Target, a bacterial DUF3173 family protein (possibly a single domain of it): MYKQIINKDDLVKLGYSDYMAKEIIRLSRLYMLQCGHRYYESRKVSTVPVIAISEILGFELKIKED

Starting antibody Fv: VH: QVQLVQSGAEVKKPGSSVKVSCKASGGTISTSAVSWVRQAPGQGLEWMGWILPIAGFTNYAQKFQGRVIITADESSNTAYMELNSLKSEDTAVYYCAKDRERSSPPSFYIGSLEFAIWGQGTMVTVSS VL: DIVLTQTPLSLPVSLGDQASISCRSSQSLVNSNGNTNLHWYLQKPGQSPKLLIYKVSNRASGVPDRFSGSGSGTDFTLKISRVEAEDLGVYFCSQAFDGLSVTFGAGTKLELK

The site combined helical target residues, including M20, L27, Y31, E55 and I56, with loop residues around Y16 and G58 to K62. Initially, heavy chain (HC) CDR-H2 lay against the stretch from target Y19 to L27, CDR-H3 reached target L27 to Q34 as well as E55 and I56, and the light chain (LC) met the loops. Numbering runs sequentially along each chain. All structures and effects on binding were computed, with nothing measured.

## Candidate 1

HC L52Y/G111L was expected to be a much weaker binder than the starting sequence. HC L52 had rested on target L27, and HC G111 had grazed target I56 and L57. Both substitutions added bulk, so crowding was plausible, but the variant could not be placed reliably on the target.

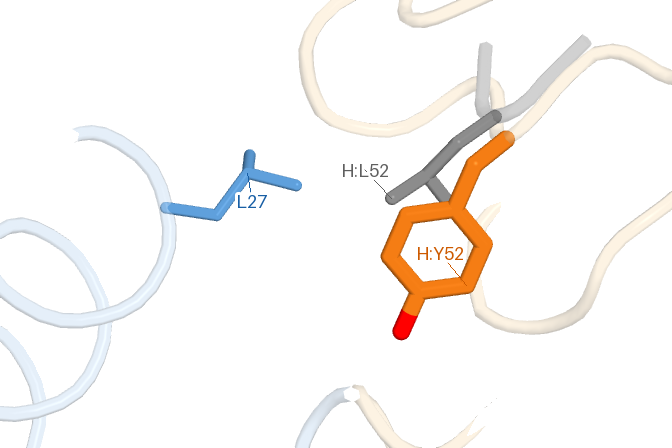
HC L52Y near target L27, with the variant overlaid on the earlier pose (old side chain gray, new orange, target residues blue). Only one of the repeated predictions is pictured each time, with dashes for its possible hydrogen bonds; the text follows the consensus of the predictions, so the two can differ.

## Candidate 2

Predicted affinity rose with HC A33S/F57M, which became the parent sequence. HC position 33 made no lasting target contact either way. In CDR-H2, F57 had covered target Y19, M20, E23 and L27, whereas the flexible methionine kept to M20 and E23. HC I110 gained packing on target L27, although LC S32 and N33 lost hydrogen bonds to the target backbone. The contacts did not clearly explain the gain.

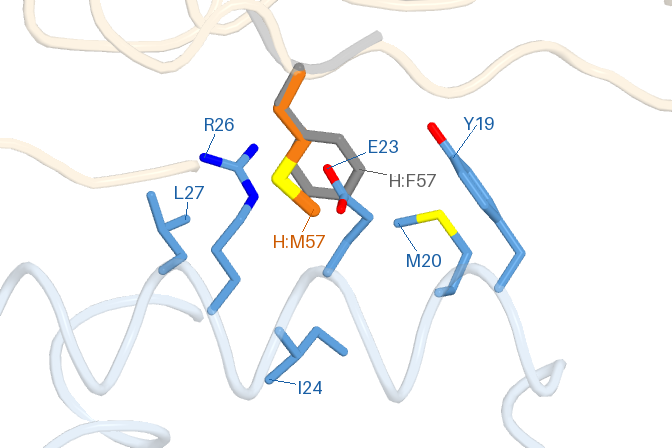
HC F57M beside target Y19, M20, E23 and L27.

## Candidate 3

HC S107Y/LC N33T left computed binding about level, and the parent sequence was kept. The tyrosine lay against target Q34, which serine had only brushed. LC N33 had contacted and hydrogen-bonded to target E60; threonine bonded to that residue's backbone and packed along F59 to L61. The extra contact brought no net benefit.

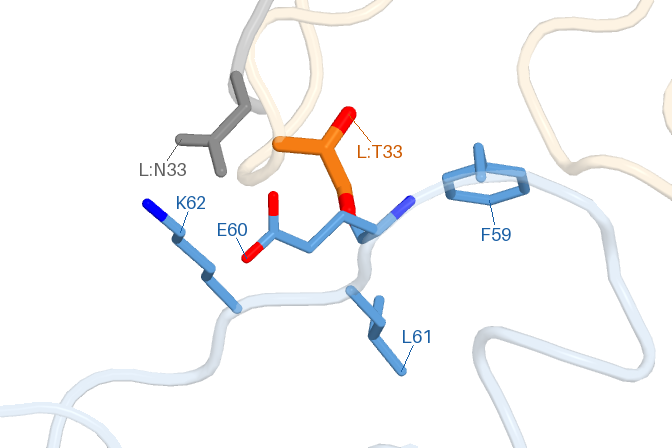
LC N33T with target F59 to K62, the old binder overlaid on the new pose.

## Candidate 4

Computed binding went down sharply for HC T58S/LC G99L. HC T58 had lightly touched target Y19 and M20, and serine retained only Y19. In CDR-L3, leucine packed against target L57, where glycine had skimmed L57 and F59. That added contact did not explain the loss; the loop may have needed glycine's small size or backbone freedom.

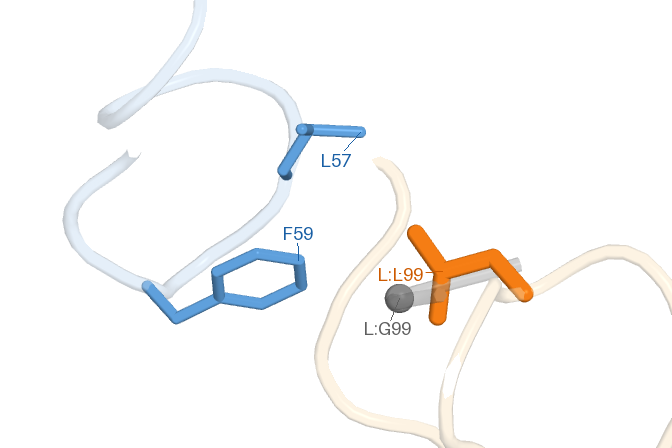
LC G99L next to target L57 and F59.

## Candidate 5

With HC R102Q/LC S32G, predicted affinity was essentially unchanged, so the parent sequence stayed. HC R102 had hydrogen-bonded to the backbone of target E55, and LC S32 had just reached target E60 and K62. Neither replacement held a contact, suggesting that these interactions contributed little.

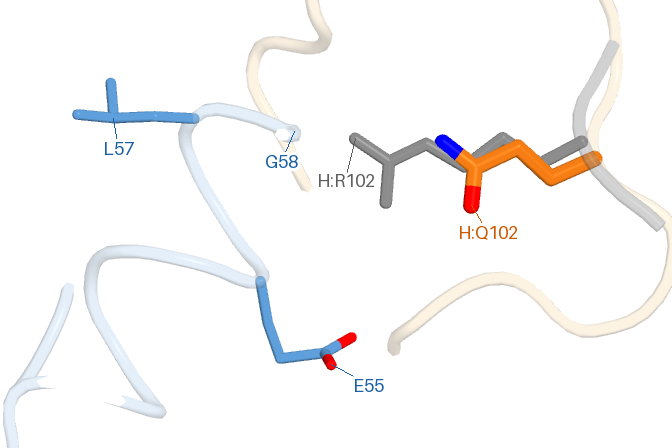
HC R102Q near target E55, L57 and G58.

## Candidate 6

HC R102W/S107L was expected to reduce affinity. Tryptophan gave up the hydrogen bond to target E55 and only grazed E55 and G58, while leucine extended the light contact of HC S107 into packing on target Q34 and C35. Candidate 5 had lost the same bond without net cost, so the new hydrophobic groups seemed the likelier problem.

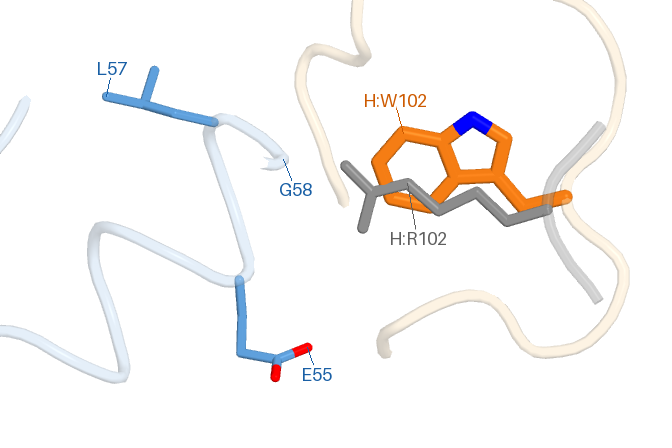
HC R102W near target E55, L57 and G58.

## Candidate 7

For HC A55S/P106Y, predicted affinity fell steeply. The backbone of HC A55 had hydrogen-bonded to target R26, but serine merely skimmed R26 and L27. Tyrosine extended proline's contact with target Y31 to Q34 and C35, while HC F108 and Y109 both came off target I56. Replacing the rigid proline may have shifted CDR-H3 away from that hydrophobic residue.

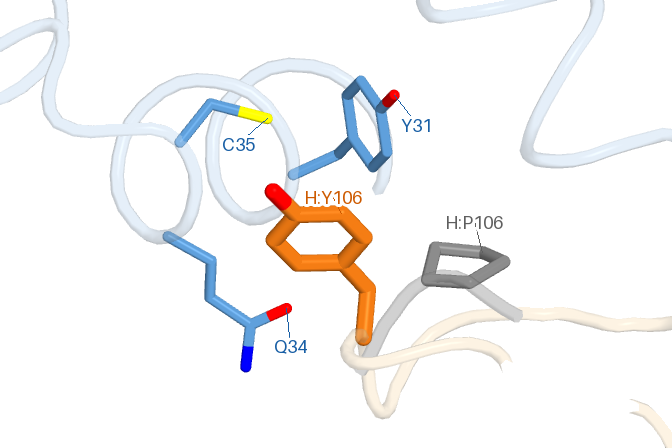
HC P106Y with target Y31, Q34 and C35, the old binder overlaid on the new pose.

## Candidate 8

HC F108Y/LC L100E was expected to be a far weaker binder. HC F108 had packed among target L27, L30, Y31, Q34 and I56; tyrosine kept only the leucines. LC L100 had covered target Y16, M20 and L57, whereas glutamate held M20 and hydrogen-bonded to S17. Both substitutions put polar groups on largely hydrophobic surfaces, and the new bonds apparently could not repay the lost packing.

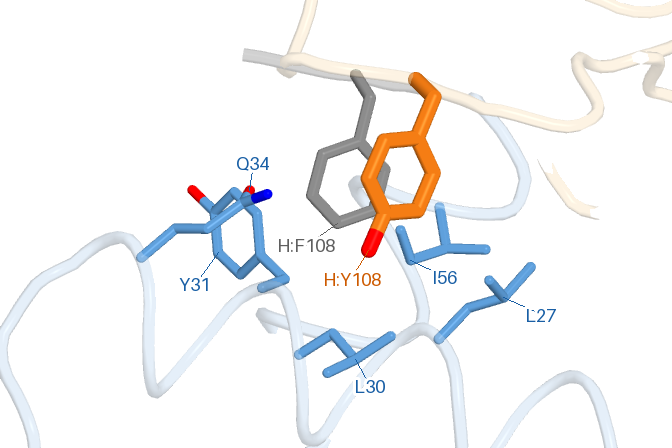
HC F108Y among target L27, L30, Y31, Q34 and I56.

## Candidate 9

Computed binding went down with HC T58P/LC L100R. Proline kept only a faint contact with target Y19. Arginine packed on target G15 and Y16 and bonded to the G15 backbone, leaving M20 and L57, which leucine had covered. HC I110 also lost target L27. Either charge at LC position 100 had now cost hydrophobic contact, though neither was tested alone.

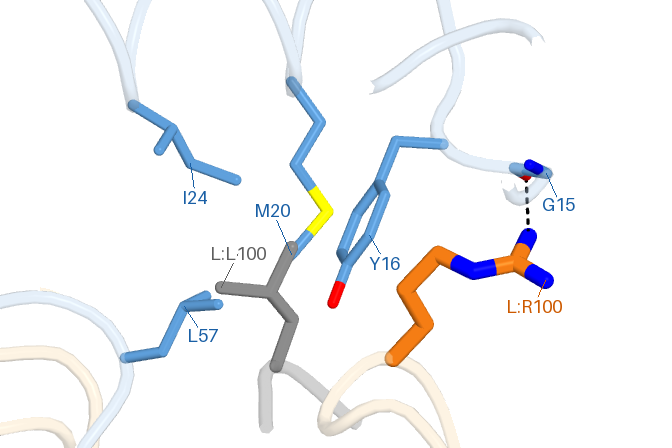
LC L100R with target G15, Y16, M20 and L57.

## Candidate 10

HC F108W/LC N33W was expected to reduce affinity greatly. The HC tryptophan retained target L30 and Q34 but lost L27, Y31 and I56, suggesting that the larger ring did not fit where phenylalanine had. The LC tryptophan traded asparagine's hydrogen bond to target E60 for packing on L14 and F59, while LC N35 picked up the E60 backbone.

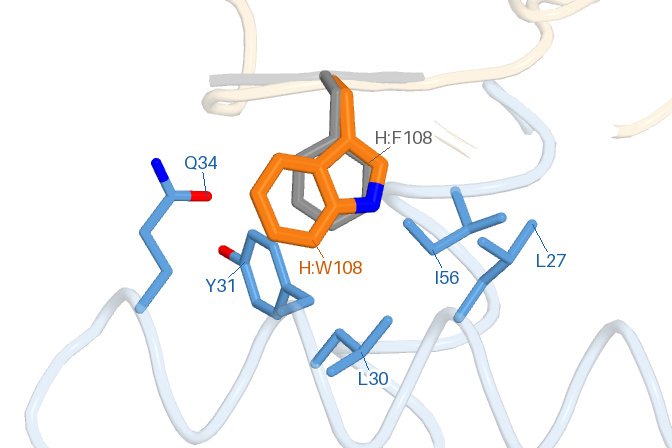
HC F108W among target L27, L30, Y31, Q34 and I56.

## Candidate 11

Predicted affinity fell for HC I110L/LC G99F. Leucine preserved isoleucine's packing on target L27 and I56 and its backbone hydrogen bond to I56. Phenylalanine settled on target F59, which glycine had scarcely reached, but HC S112 and LC K55 lost their bonds to the target G58 backbone. As in candidate 4, a side chain at LC position 99 may have been hard to accommodate.

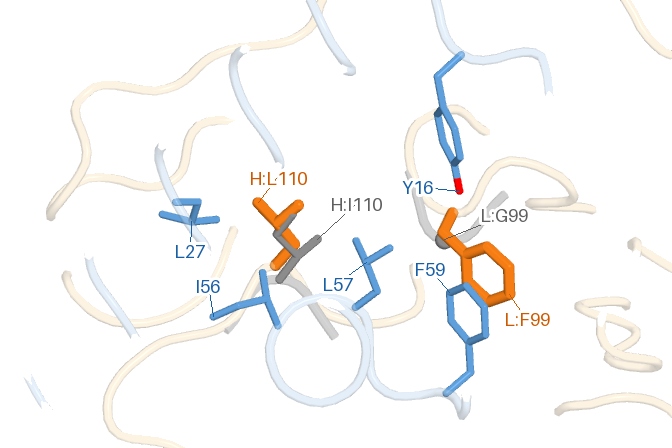
HC I110L/LC G99F with target Y16, L27, I56, L57 and F59.

## Candidate 12

With HC W50V/L52V, computed binding dropped a long way. HC W50 had lightly touched target M20, and HC L52 had packed on target L27. The smaller valines might have left a gap in CDR-H2, but there was no dependable pose from which to judge.

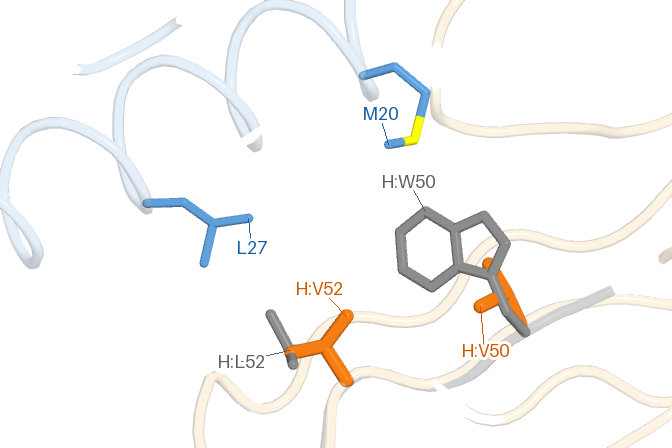
HC W50V/L52V near target M20 and L27.

## Candidate 13

HC F108I/I110L was expected to be a weaker binder. Leucine again reproduced the contacts of HC I110. Isoleucine at HC position 108 reached only target Q34, abandoning L27, L30, Y31 and I56. Hydrophobicity alone seemed insufficient there, with phenylalanine's reach and flat shape probably mattering too.

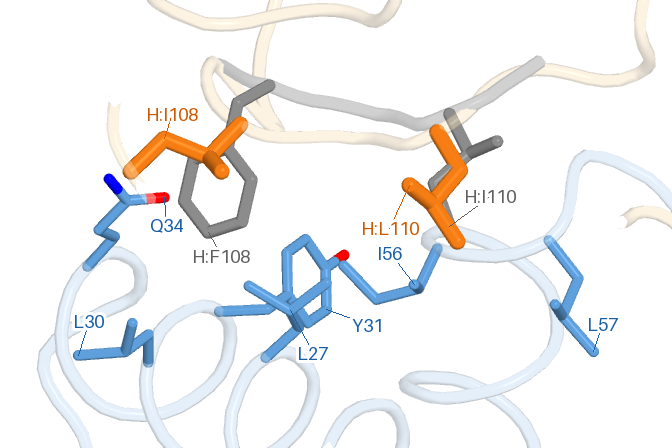
HC F108I/I110L with target L27, L30, Y31, Q34 and I56.

## Candidate 14

HC L52I/LC D98R brought a large fall in predicted affinity. Isoleucine lost leucine's contact with target L27, as did HC I110 nearby. Arginine preserved the packing and backbone bond that LC D98 had made with target Y16, and added packing and a hydrogen bond at L14. Uncovering target L27 was a plausible cause, though the charge reversal could also have contributed.

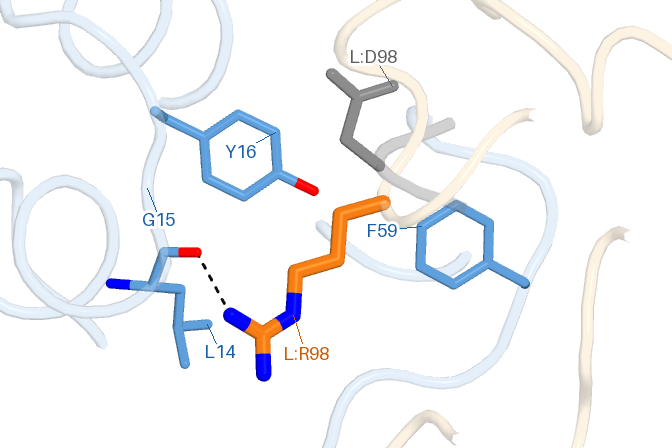
LC D98R beside target L14, G15, Y16 and F59.

## Candidate 15

HC S112P/L113H was expected to enhance affinity and became the parent sequence. Proline replaced serine's hydrogen bond to the target G58 backbone with packing on G58, while HC position 113 had no stable contact before or after. HC P106 regained target E55, and LC S32 and N33 recovered their bonds to the backbone of target K62 and E60, although HC A55 lost its bond to target R26. Proline may have stiffened CDR-H3 in a suitable shape, but its effect was not separated from histidine's.

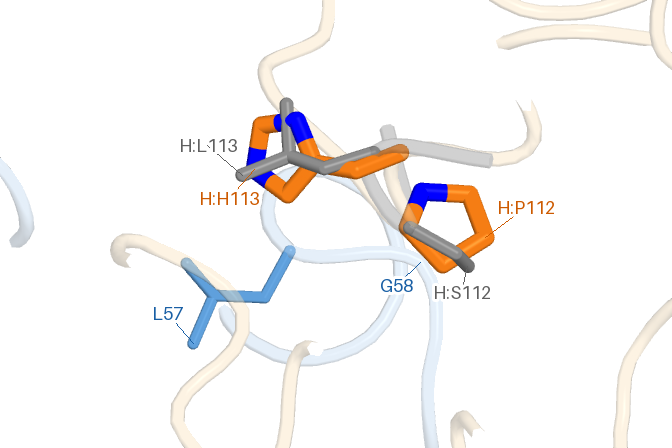
HC S112P/L113H near target L57 and G58.

## Candidate 16

Against this new parent sequence, computed binding went down for HC I110L/LC N37R. Leucine once more kept target L27 and I56. Arginine packed on target F59, which asparagine had only brushed, and LC K55 lost its bond to the target G58 backbone. Every candidate carrying HC I110L had ranked lower, but always alongside another substitution.

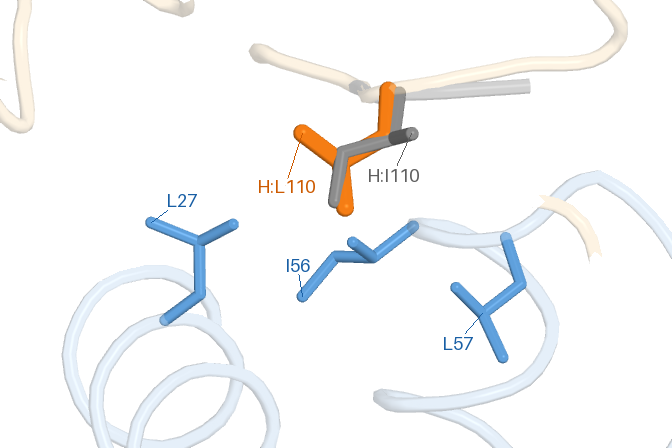
HC I110L with target L27, I56 and L57.

## Candidate 17

Predicted affinity rose with HC E114K/A116D, and both substitutions were kept. Neither CDR-H3 position made steady contact with the target before or after. The HC S107 backbone gained a hydrogen bond to target Q34, while HC F108 lost Q34 and LC N33 lost target E60. The altered charges may have acted on loop conformation, but the contacts left the gain unexplained.

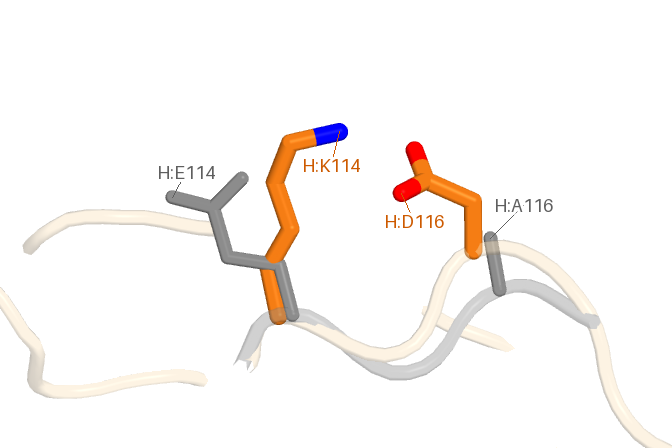
HC E114K/A116D, with no target residue close enough to be drawn.

## The resulting design

Candidate 17, carrying HC A33S/F57M/S112P/L113H/E114K/A116D, was the best overall. It had a confidently modelled interface and was expected to be a much stronger binder than the starting Fv.

Its sequence: VH: QVQLVQSGAEVKKPGSSVKVSCKASGGTISTSSVSWVRQAPGQGLEWMGWILPIAGMTNYAQKFQGRVIITADESSNTAYMELNSLKSEDTAVYYCAKDRERSSPPSFYIGPHKFDIWGQGTMVTVSS VL: DIVLTQTPLSLPVSLGDQASISCRSSQSLVNSNGNTNLHWYLQKPGQSPKLLIYKVSNRASGVPDRFSGSGSGTDFTLKISRVEAEDLGVYFCSQAFDGLSVTFGAGTKLELK

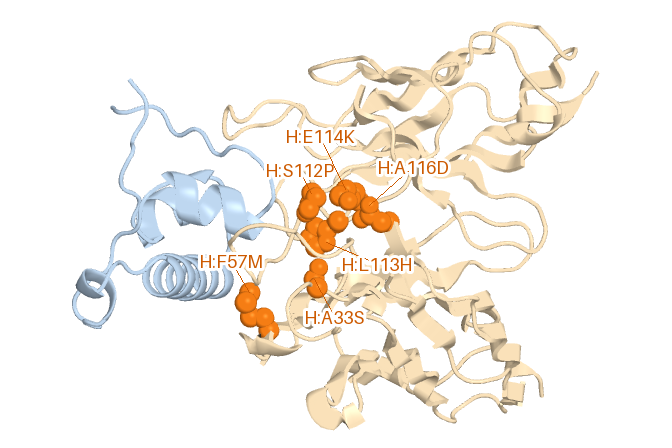
The whole final complex, with the target pale blue, the binder pale orange and side chains differing from the start as orange spheres.

## What the predictions favored

The predictions favored a close hydrophobic fit around target L27, L30, Y31 and I56. Phenylalanine at HC position 108 covered this patch better than tyrosine, tryptophan or isoleucine, supported by HC P106, Y109 and I110. The backbones of HC I110 and G111 hydrogen-bonded to target I56. On the LC, L100 covered target Y16, M20 and L57, while D98 and K55 bonded to target Y16 and G58, respectively.

The gains came with methionine at HC position 57, facing target M20, E23 and L27, proline at HC position 112 against target G58, and substitutions outside the contact surface. HC R102 formed a salt bridge with target E55 in the final model, but glutamine had been tolerated there, as had modest changes at LC positions 32 and 33.

Because substitutions always came in pairs, individual preferences remained inferences. On that basis, the predictions favored keeping HC L52, T58, P106, F108 and I110, and avoiding charge at LC position 100 or added bulk at LC G99 and HC G111.